Side-chain changes in a minibinder against a Mesorhizobium KTSC domain-containing protein

The target is a KTSC domain-containing protein from Mesorhizobium.

Target sequence: MPSTAIRNIDYQPATRVLSVWFVPSGSRYDYEDVPPQVHAAFRKASAKGRFFNEHIRDRYKYHLVEQSHSS

Starting binder sequence: LSEHERIYRFAIALMRMYLSPAEVRRLVRLYRRRIRAGSGGVRRVVREARDAVKAAVDRRAAASGDEDEVREMYDDLDNFVVALHEFKMAIMQ

Predicted complex (target, then binder):
């Protein structure tokens, strides 16, 4: 089932930063200190929105990554 | 359009999938009245929209005999809640 609210995720194991791109705005938010096992579970989840709401939302510090130029 | 306005327009599209035109109009009017009222207004907009869509999903799911259809409806609700969360993040930064 494709996520309609979450476009993509990425993860930097060295820094434990989870990047989430949201469909509504196209904006990217970086979530800090996310354990590698949480990222692995998120990637495997069939329902990305449900996983985000249950395990990511309000659990980690985050910041908006400024939107870059379209390319 | 501001970023939070773009996000809320996405949310309206999801509301239209489940809510009557009258319900959507009520929620859009609430949004317009409350969006400038600070964090309390934002929380009310989010809560009212979430509760309305959840109630509509619950009613349709209760009437459905199709397990795949029910799963899809709750997936839609989950994605709607994510969109409302992004809406909050965009306003509060």
């Amino acid at each position: 089932m494709p996520s309609t609210a979450i476009r993509n995720i990425d993860y930097q194991p060295a820094t434990r930063v989870l990047s989430v791109w949201f469909v509504p705005s196209g904006s990217r938010y970086d979530y800090e200190d996310v354990p590698p096992q949480v990222h692995a579970a998120f990637r495997k989840a069939s329902a990305k929105g449900r996983f985000f709401n249950e395990h990511i939302r309000d659990r980690y510090k985050y910041h908006l990554v400024e939107q870059s130029h379209s390319s | 359009l501001s970023e939070h306005e773009r996000i809320y327009r996405f949310a309206i599209a999801l509301m239209r999938m489940y809510l009557s035109p009258a319900e959507v109009r009520r929620l859009v009017r609430l949004y317009r009245r409350r969006i400038r009222a600070g964090s309390g207004g934002v929380r009310r907009v989010v809560r009212e929209a979430r509760d309305a869509v959840k109630a509509a999903v619950d009613r349709r799911a209760a009437a459905s005999g199709d397990e795949d259809e029910v799963r899809e409806m709750y997936d839609d609700l989950d994605n709607f809640v994510v969109a409302l969360h992004e809406f909050k993040m965009a306003i509060m930064q």

All structures here are predicted, and every shift in binding is a model's assessment of them, not a measurement.

1. E3->R/A11->I ranks better than the starting design and becomes the baseline. In binder helix 1, E3 lies against target S25 and hydrogen-bonds to target S27. The longer arginine gives up that bond but reaches target L64 as well as S25, while binder R6 gains a hydrogen bond to the S25 backbone. Position 11 has no stable target contact either way, but neither change is tested alone, so the credit cannot be divided.

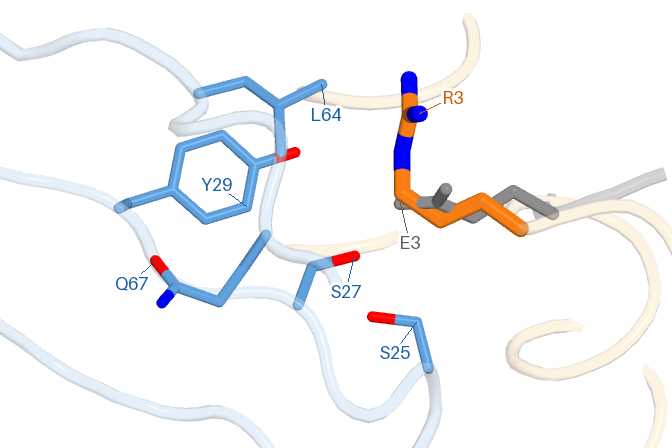
E3->R near target S25, S27 and L64, with the old side chain in gray, the new one in orange and target residues in blue. These views use one predicted model apiece and draw its polar contacts as dashes; a bond that most other predictions lack is treated as absent in the text.

2. E86->Y sends computed binding sharply down. In binder helix 4, E86 touches target F22 and hydrogen-bonds to target S25. Tyrosine keeps both and adds target S27 and Y29, yet helix 1 suffers: binder R3 leaves target L64, binder R6 loses its backbone bond, and binder I7 leaves target P24. The ring's bulk or the missing charge may unsettle that helix.

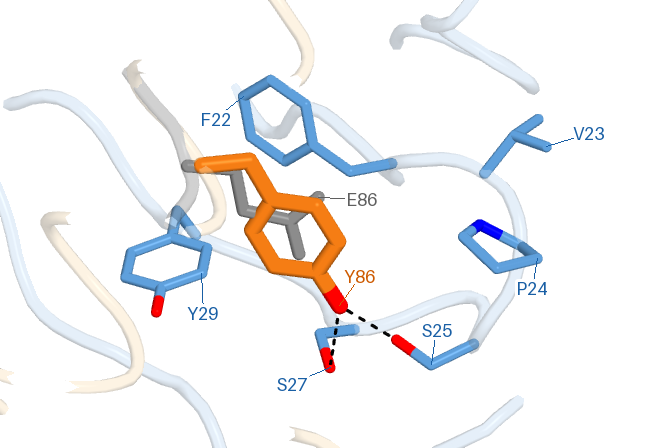
E86->Y with target F22, S25, S27 and Y29.

3. L14->Y/D78->P ranks far worse than the baseline. Position 14, in helix 1, has no lasting target contact before or after. In helix 4, proline retains aspartate's contact with target R50 and the backbone hydrogen bond to target N53. Losing a negative charge beside R50, straining the helix with proline or crowding the binder with tyrosine could each contribute.

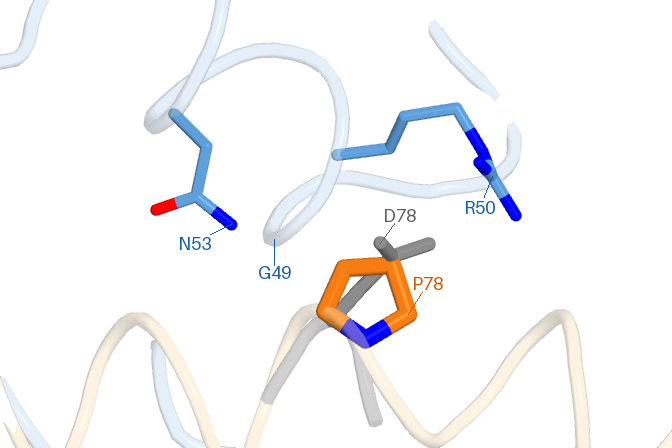
D78->P beside target G49, R50 and N53.

4. N79->D/H85->N leaves computed binding about level and is not kept. Both positions are in helix 4. Binder N79 touches target S3, T4 and A5 and hydrogen-bonds to the S3 and A5 backbone, whereas aspartate only rests against T4 and A5. At position 85, asparagine keeps histidine's contact with target R57 but loses target F52. These lost contacts seem dispensable, unless the changes offset each other.

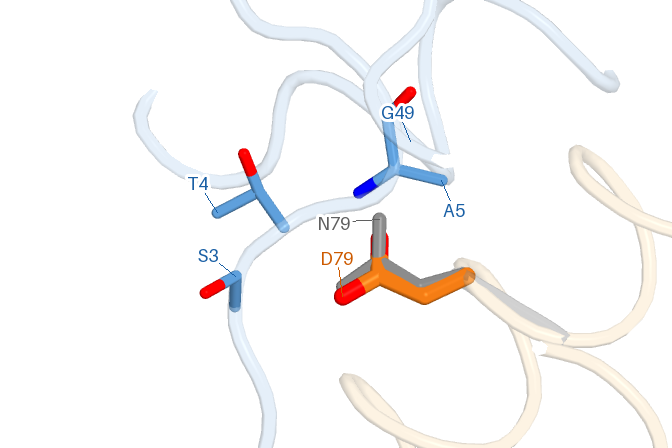
N79->D next to target S3, T4 and A5.

5. With E86->I, computed binding falls steeply. Isoleucine still touches target F22 but cannot hydrogen-bond to target S25. Binder R3 also loses target L64, and binder M89 loses F22. Since tyrosine keeps the S25 bond and fares badly too, the likelier common cause is loss of the carboxylate, which may help position binder R3.

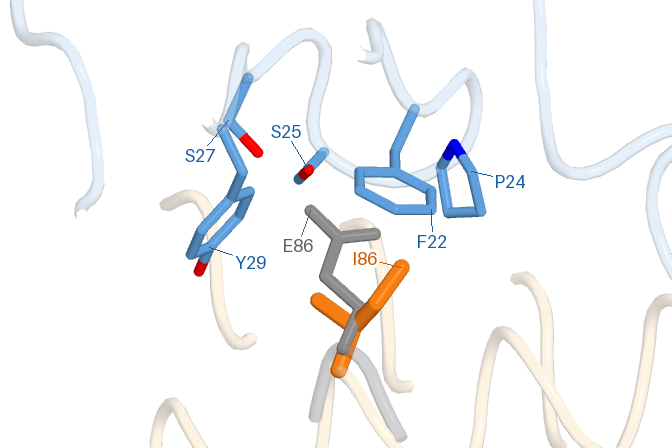
E86->I with target F22, P24 and S25.

6. N79->V/H85->Q ranks worse. Valine has no amide to bond with the target backbone and only grazes target S3, T4 and A5. Glutamine preserves the contacts with target F52 and R57 and adds a hydrogen bond to target D58, while binder R3 gains one to target S27. Looser packing at position 79 plausibly outweighs these gains, though the pair does not isolate it.

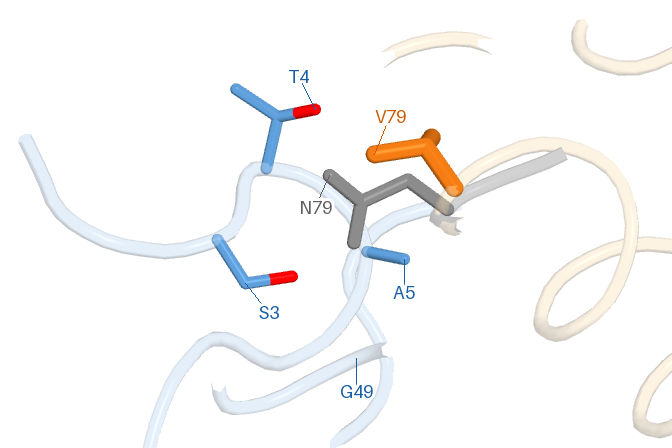
N79->V alongside target S3, T4 and A5.

7. H85->Y/M89->P brings a large drop in computed binding. Binder M89, in helix 4, nestles among target F22, Y29 and Y62, while proline merely brushes Y62. Tyrosine at position 85 keeps target R57 but loses target F52. New contacts from binder R6 to target S25 and binder E86 to target Y29 do not compensate. Uncovering the aromatic patch and distorting the helix are both plausible costs.

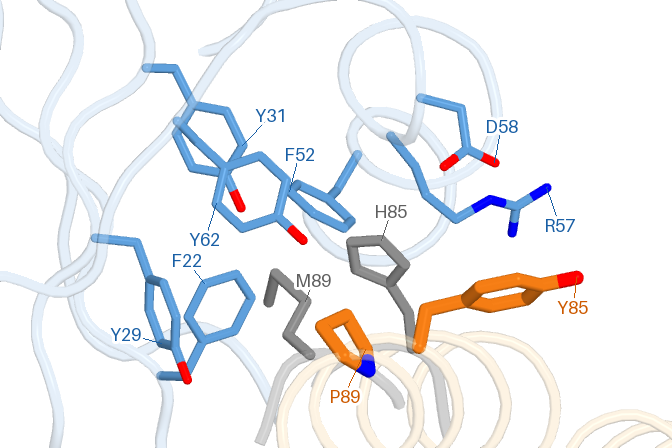
H85->Y/M89->P among target F22, Y29, F52, R57 and Y62.

8. D78->L ranks far below the baseline. Like aspartate, leucine lies against target R50 and keeps the backbone hydrogen bond to target N53, so the contacts alone do not explain the result. Because this change stands alone, it suggests that a negative charge beside the positive R50 matters.

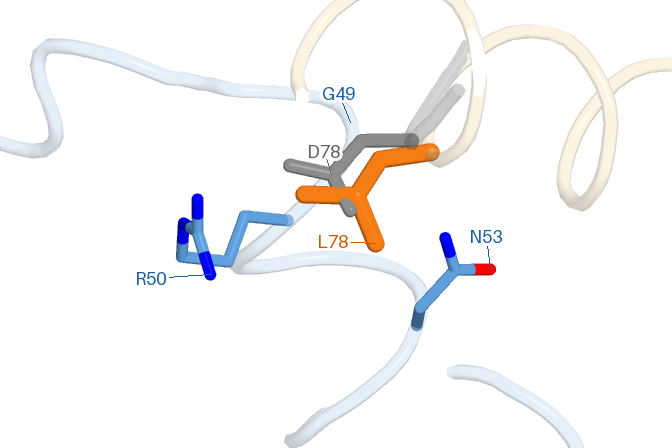
D78->L with target G49, R50 and N53.

9. H85->I makes no appreciable difference to the ranking, and the baseline keeps histidine. Isoleucine meets the same target residues, F52 and R57. This site apparently accepts simple nonpolar packing in place of the histidine ring.

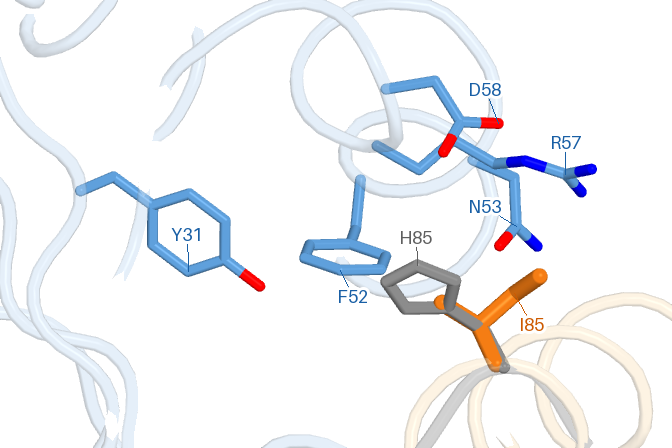
H85->I near target F52, R57 and D58.

10. After F10->Q, computed binding goes down substantially. Binder F10, in helix 1, rests on target P24, and glutamine does too. The difference probably lies in the quality of that contact: an aromatic face stacks well against a proline ring, while a flexible polar amide offers much less nonpolar surface.

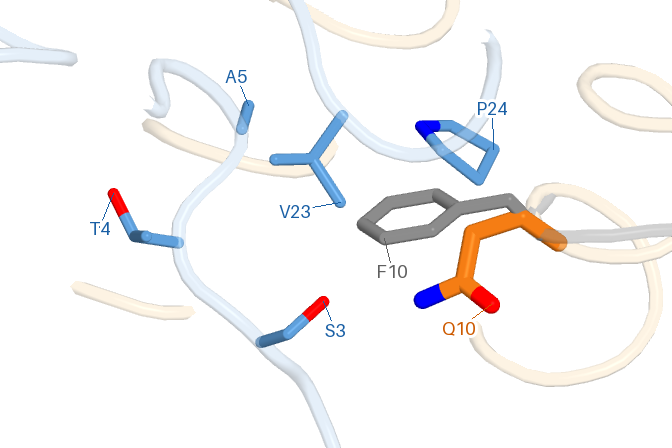
F10->Q beside target A5, V23 and P24.

11. R3->L/M89->W ranks much worse. Leucine stays on target S25 but loses target L64. Tryptophan reaches L64 and retains target Y29 and Y62, at the expense of target F22. Binder H85 gains target Y62, and binder E86 now touches and hydrogen-bonds to Y29. The cost may come from the missing arginine, from a rigid ring fitting less well than flexible methionine, or from both.

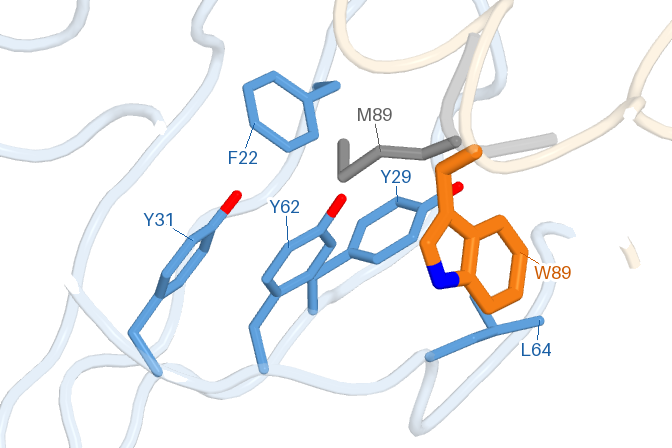
M89->W among target F22, Y29, Y62 and L64.

12. V82->M/E86->P ranks far worse. In the baseline, V82 in binder helix 4 fills a largely nonpolar hollow formed by target A5, I6, F22, G49 and F52, with binder E86 nearby on target F22 and S25. The variant cannot be placed reliably on the target, so its contacts are unknown. Methionine may overfill the hollow, and proline both removes the carboxylate and may bend the helix.

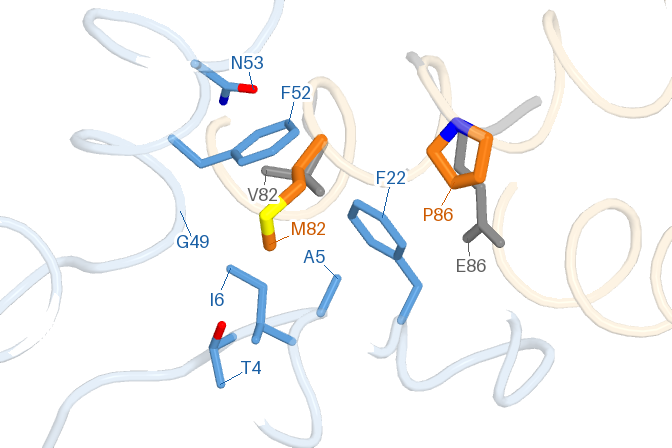
V82->M/E86->P with target A5, I6, F22, G49 and F52.

13. I7->R/V81->K lowers computed binding. In helix 1, I7 covers target P24 and S25, and arginine trades P24 for a hydrogen bond to target S27. In helix 4, lysine touches target N53 as valine does. Binder D78 gains a hydrogen bond to N53, but binder R3 loses target L64 and binder R6 loses the S25 backbone. Another arginine may disturb those positive neighbours, although the lysine could also be responsible.

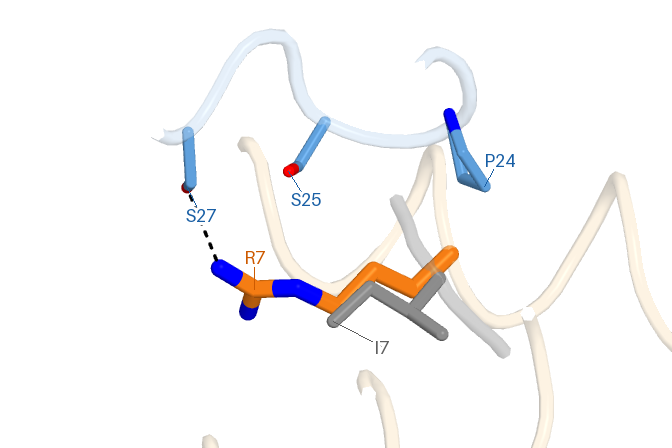
I7->R next to target P24, S25 and S27.

14. D78->F takes computed binding far down. The contact with target R50 and the backbone bond to target N53 again persist. An aromatic ring can stack against arginine, but here it appears no substitute for an acid. Lost charge complementarity would fit proline, leucine and phenylalanine alike.

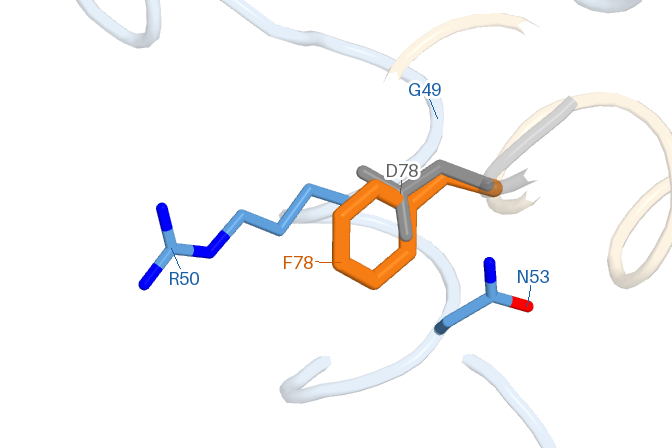
D78->F alongside target G49, R50 and N53.

15. E72->M ranks about even with the baseline and is not carried forward. Binder E72, in helix 4, only skims target M1, and methionine makes no consistent target contact. Binder D75 gains a salt bridge to target R50 without a net benefit. Position 72 seems too peripheral to matter much.

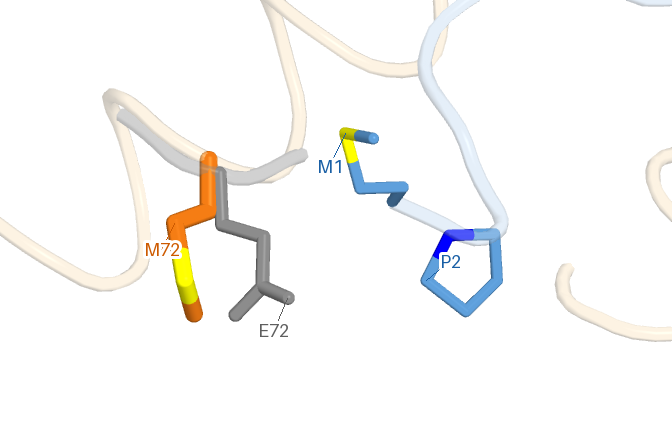
E72->M near target M1 and P2.

16. With F10->W, computed binding goes up, and the variant becomes the baseline. Tryptophan keeps the contact with target P24 and extends to target A5, while binder R3 gains a hydrogen bond to target S27. Set beside the glutamine result, this suggests that the site rewards a broad aromatic surface able to span both nonpolar residues.

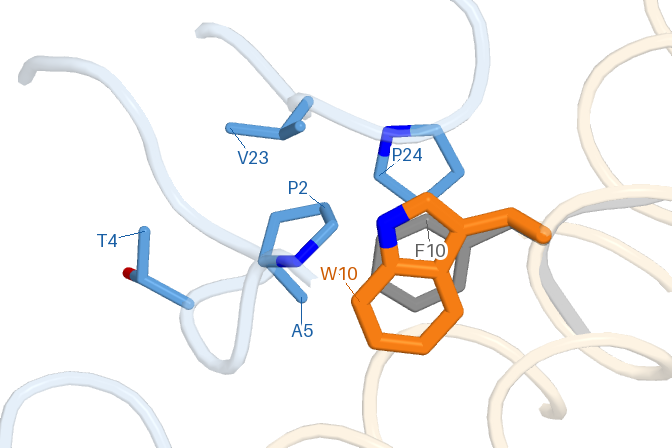
F10->W with target A5, V23 and P24.

The best design carries E3->R/F10->W/A11->I. It ranks far better than the starting design, and its interface is predicted with confidence.

Final binder sequence: LSRHERIYRWIIALMRMYLSPAEVRRLVRLYRRRIRAGSGGVRRVVREARDAVKAAVDRRAAASGDEDEVREMYDDLDNFVVALHEFKMAIMQ

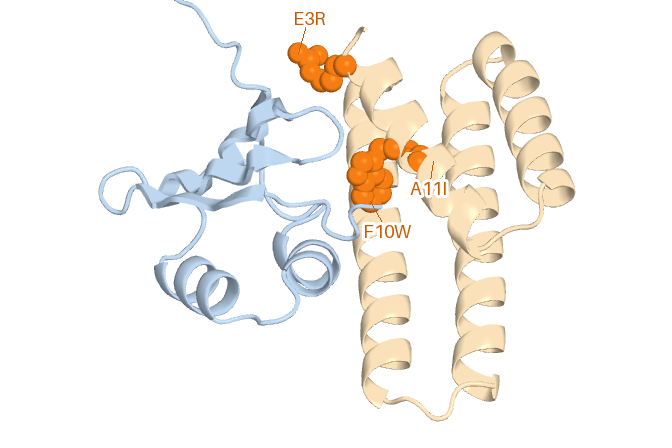
The whole final complex, with the target in pale blue, the binder in pale orange and the side chains that differ from the start as orange spheres.

The predictions favor a binder that meets this target with helices 1 and 4. On helix 1, they prefer a large aromatic at position 10, with tryptophan spanning target A5 and P24. The best design also has nonpolar I7 on target P24 and S25, R6 bonded to the target S25 backbone, and R3 reaching target S25, S27 and L64. Support for binder R3 and I7 comes from paired changes, and binder R6 is never varied.

On helix 4, the clearest preferences are acidic: aspartate at position 78 beside target R50, and glutamate at 86 beside target F22 and S25. Paired changes more tentatively favor compact valine at 82 in the nonpolar hollow, methionine at 89 on target F22, Y29 and Y62, and a small polar residue at 79 against target T4 and A5. Binder position 85 tolerates isoleucine, and position 72 tolerates methionine.

The predictions argue against hydrophobic or aromatic replacements for binder D78 and E86, and against trading the ring at position 10 for a polar amide. Every variant with a proline in helix 4 also ranks far worse, though each carries a second change. Extra local contacts are a poor guide to predicted binding here, especially when helix 1 loses contacts of its own in exchange.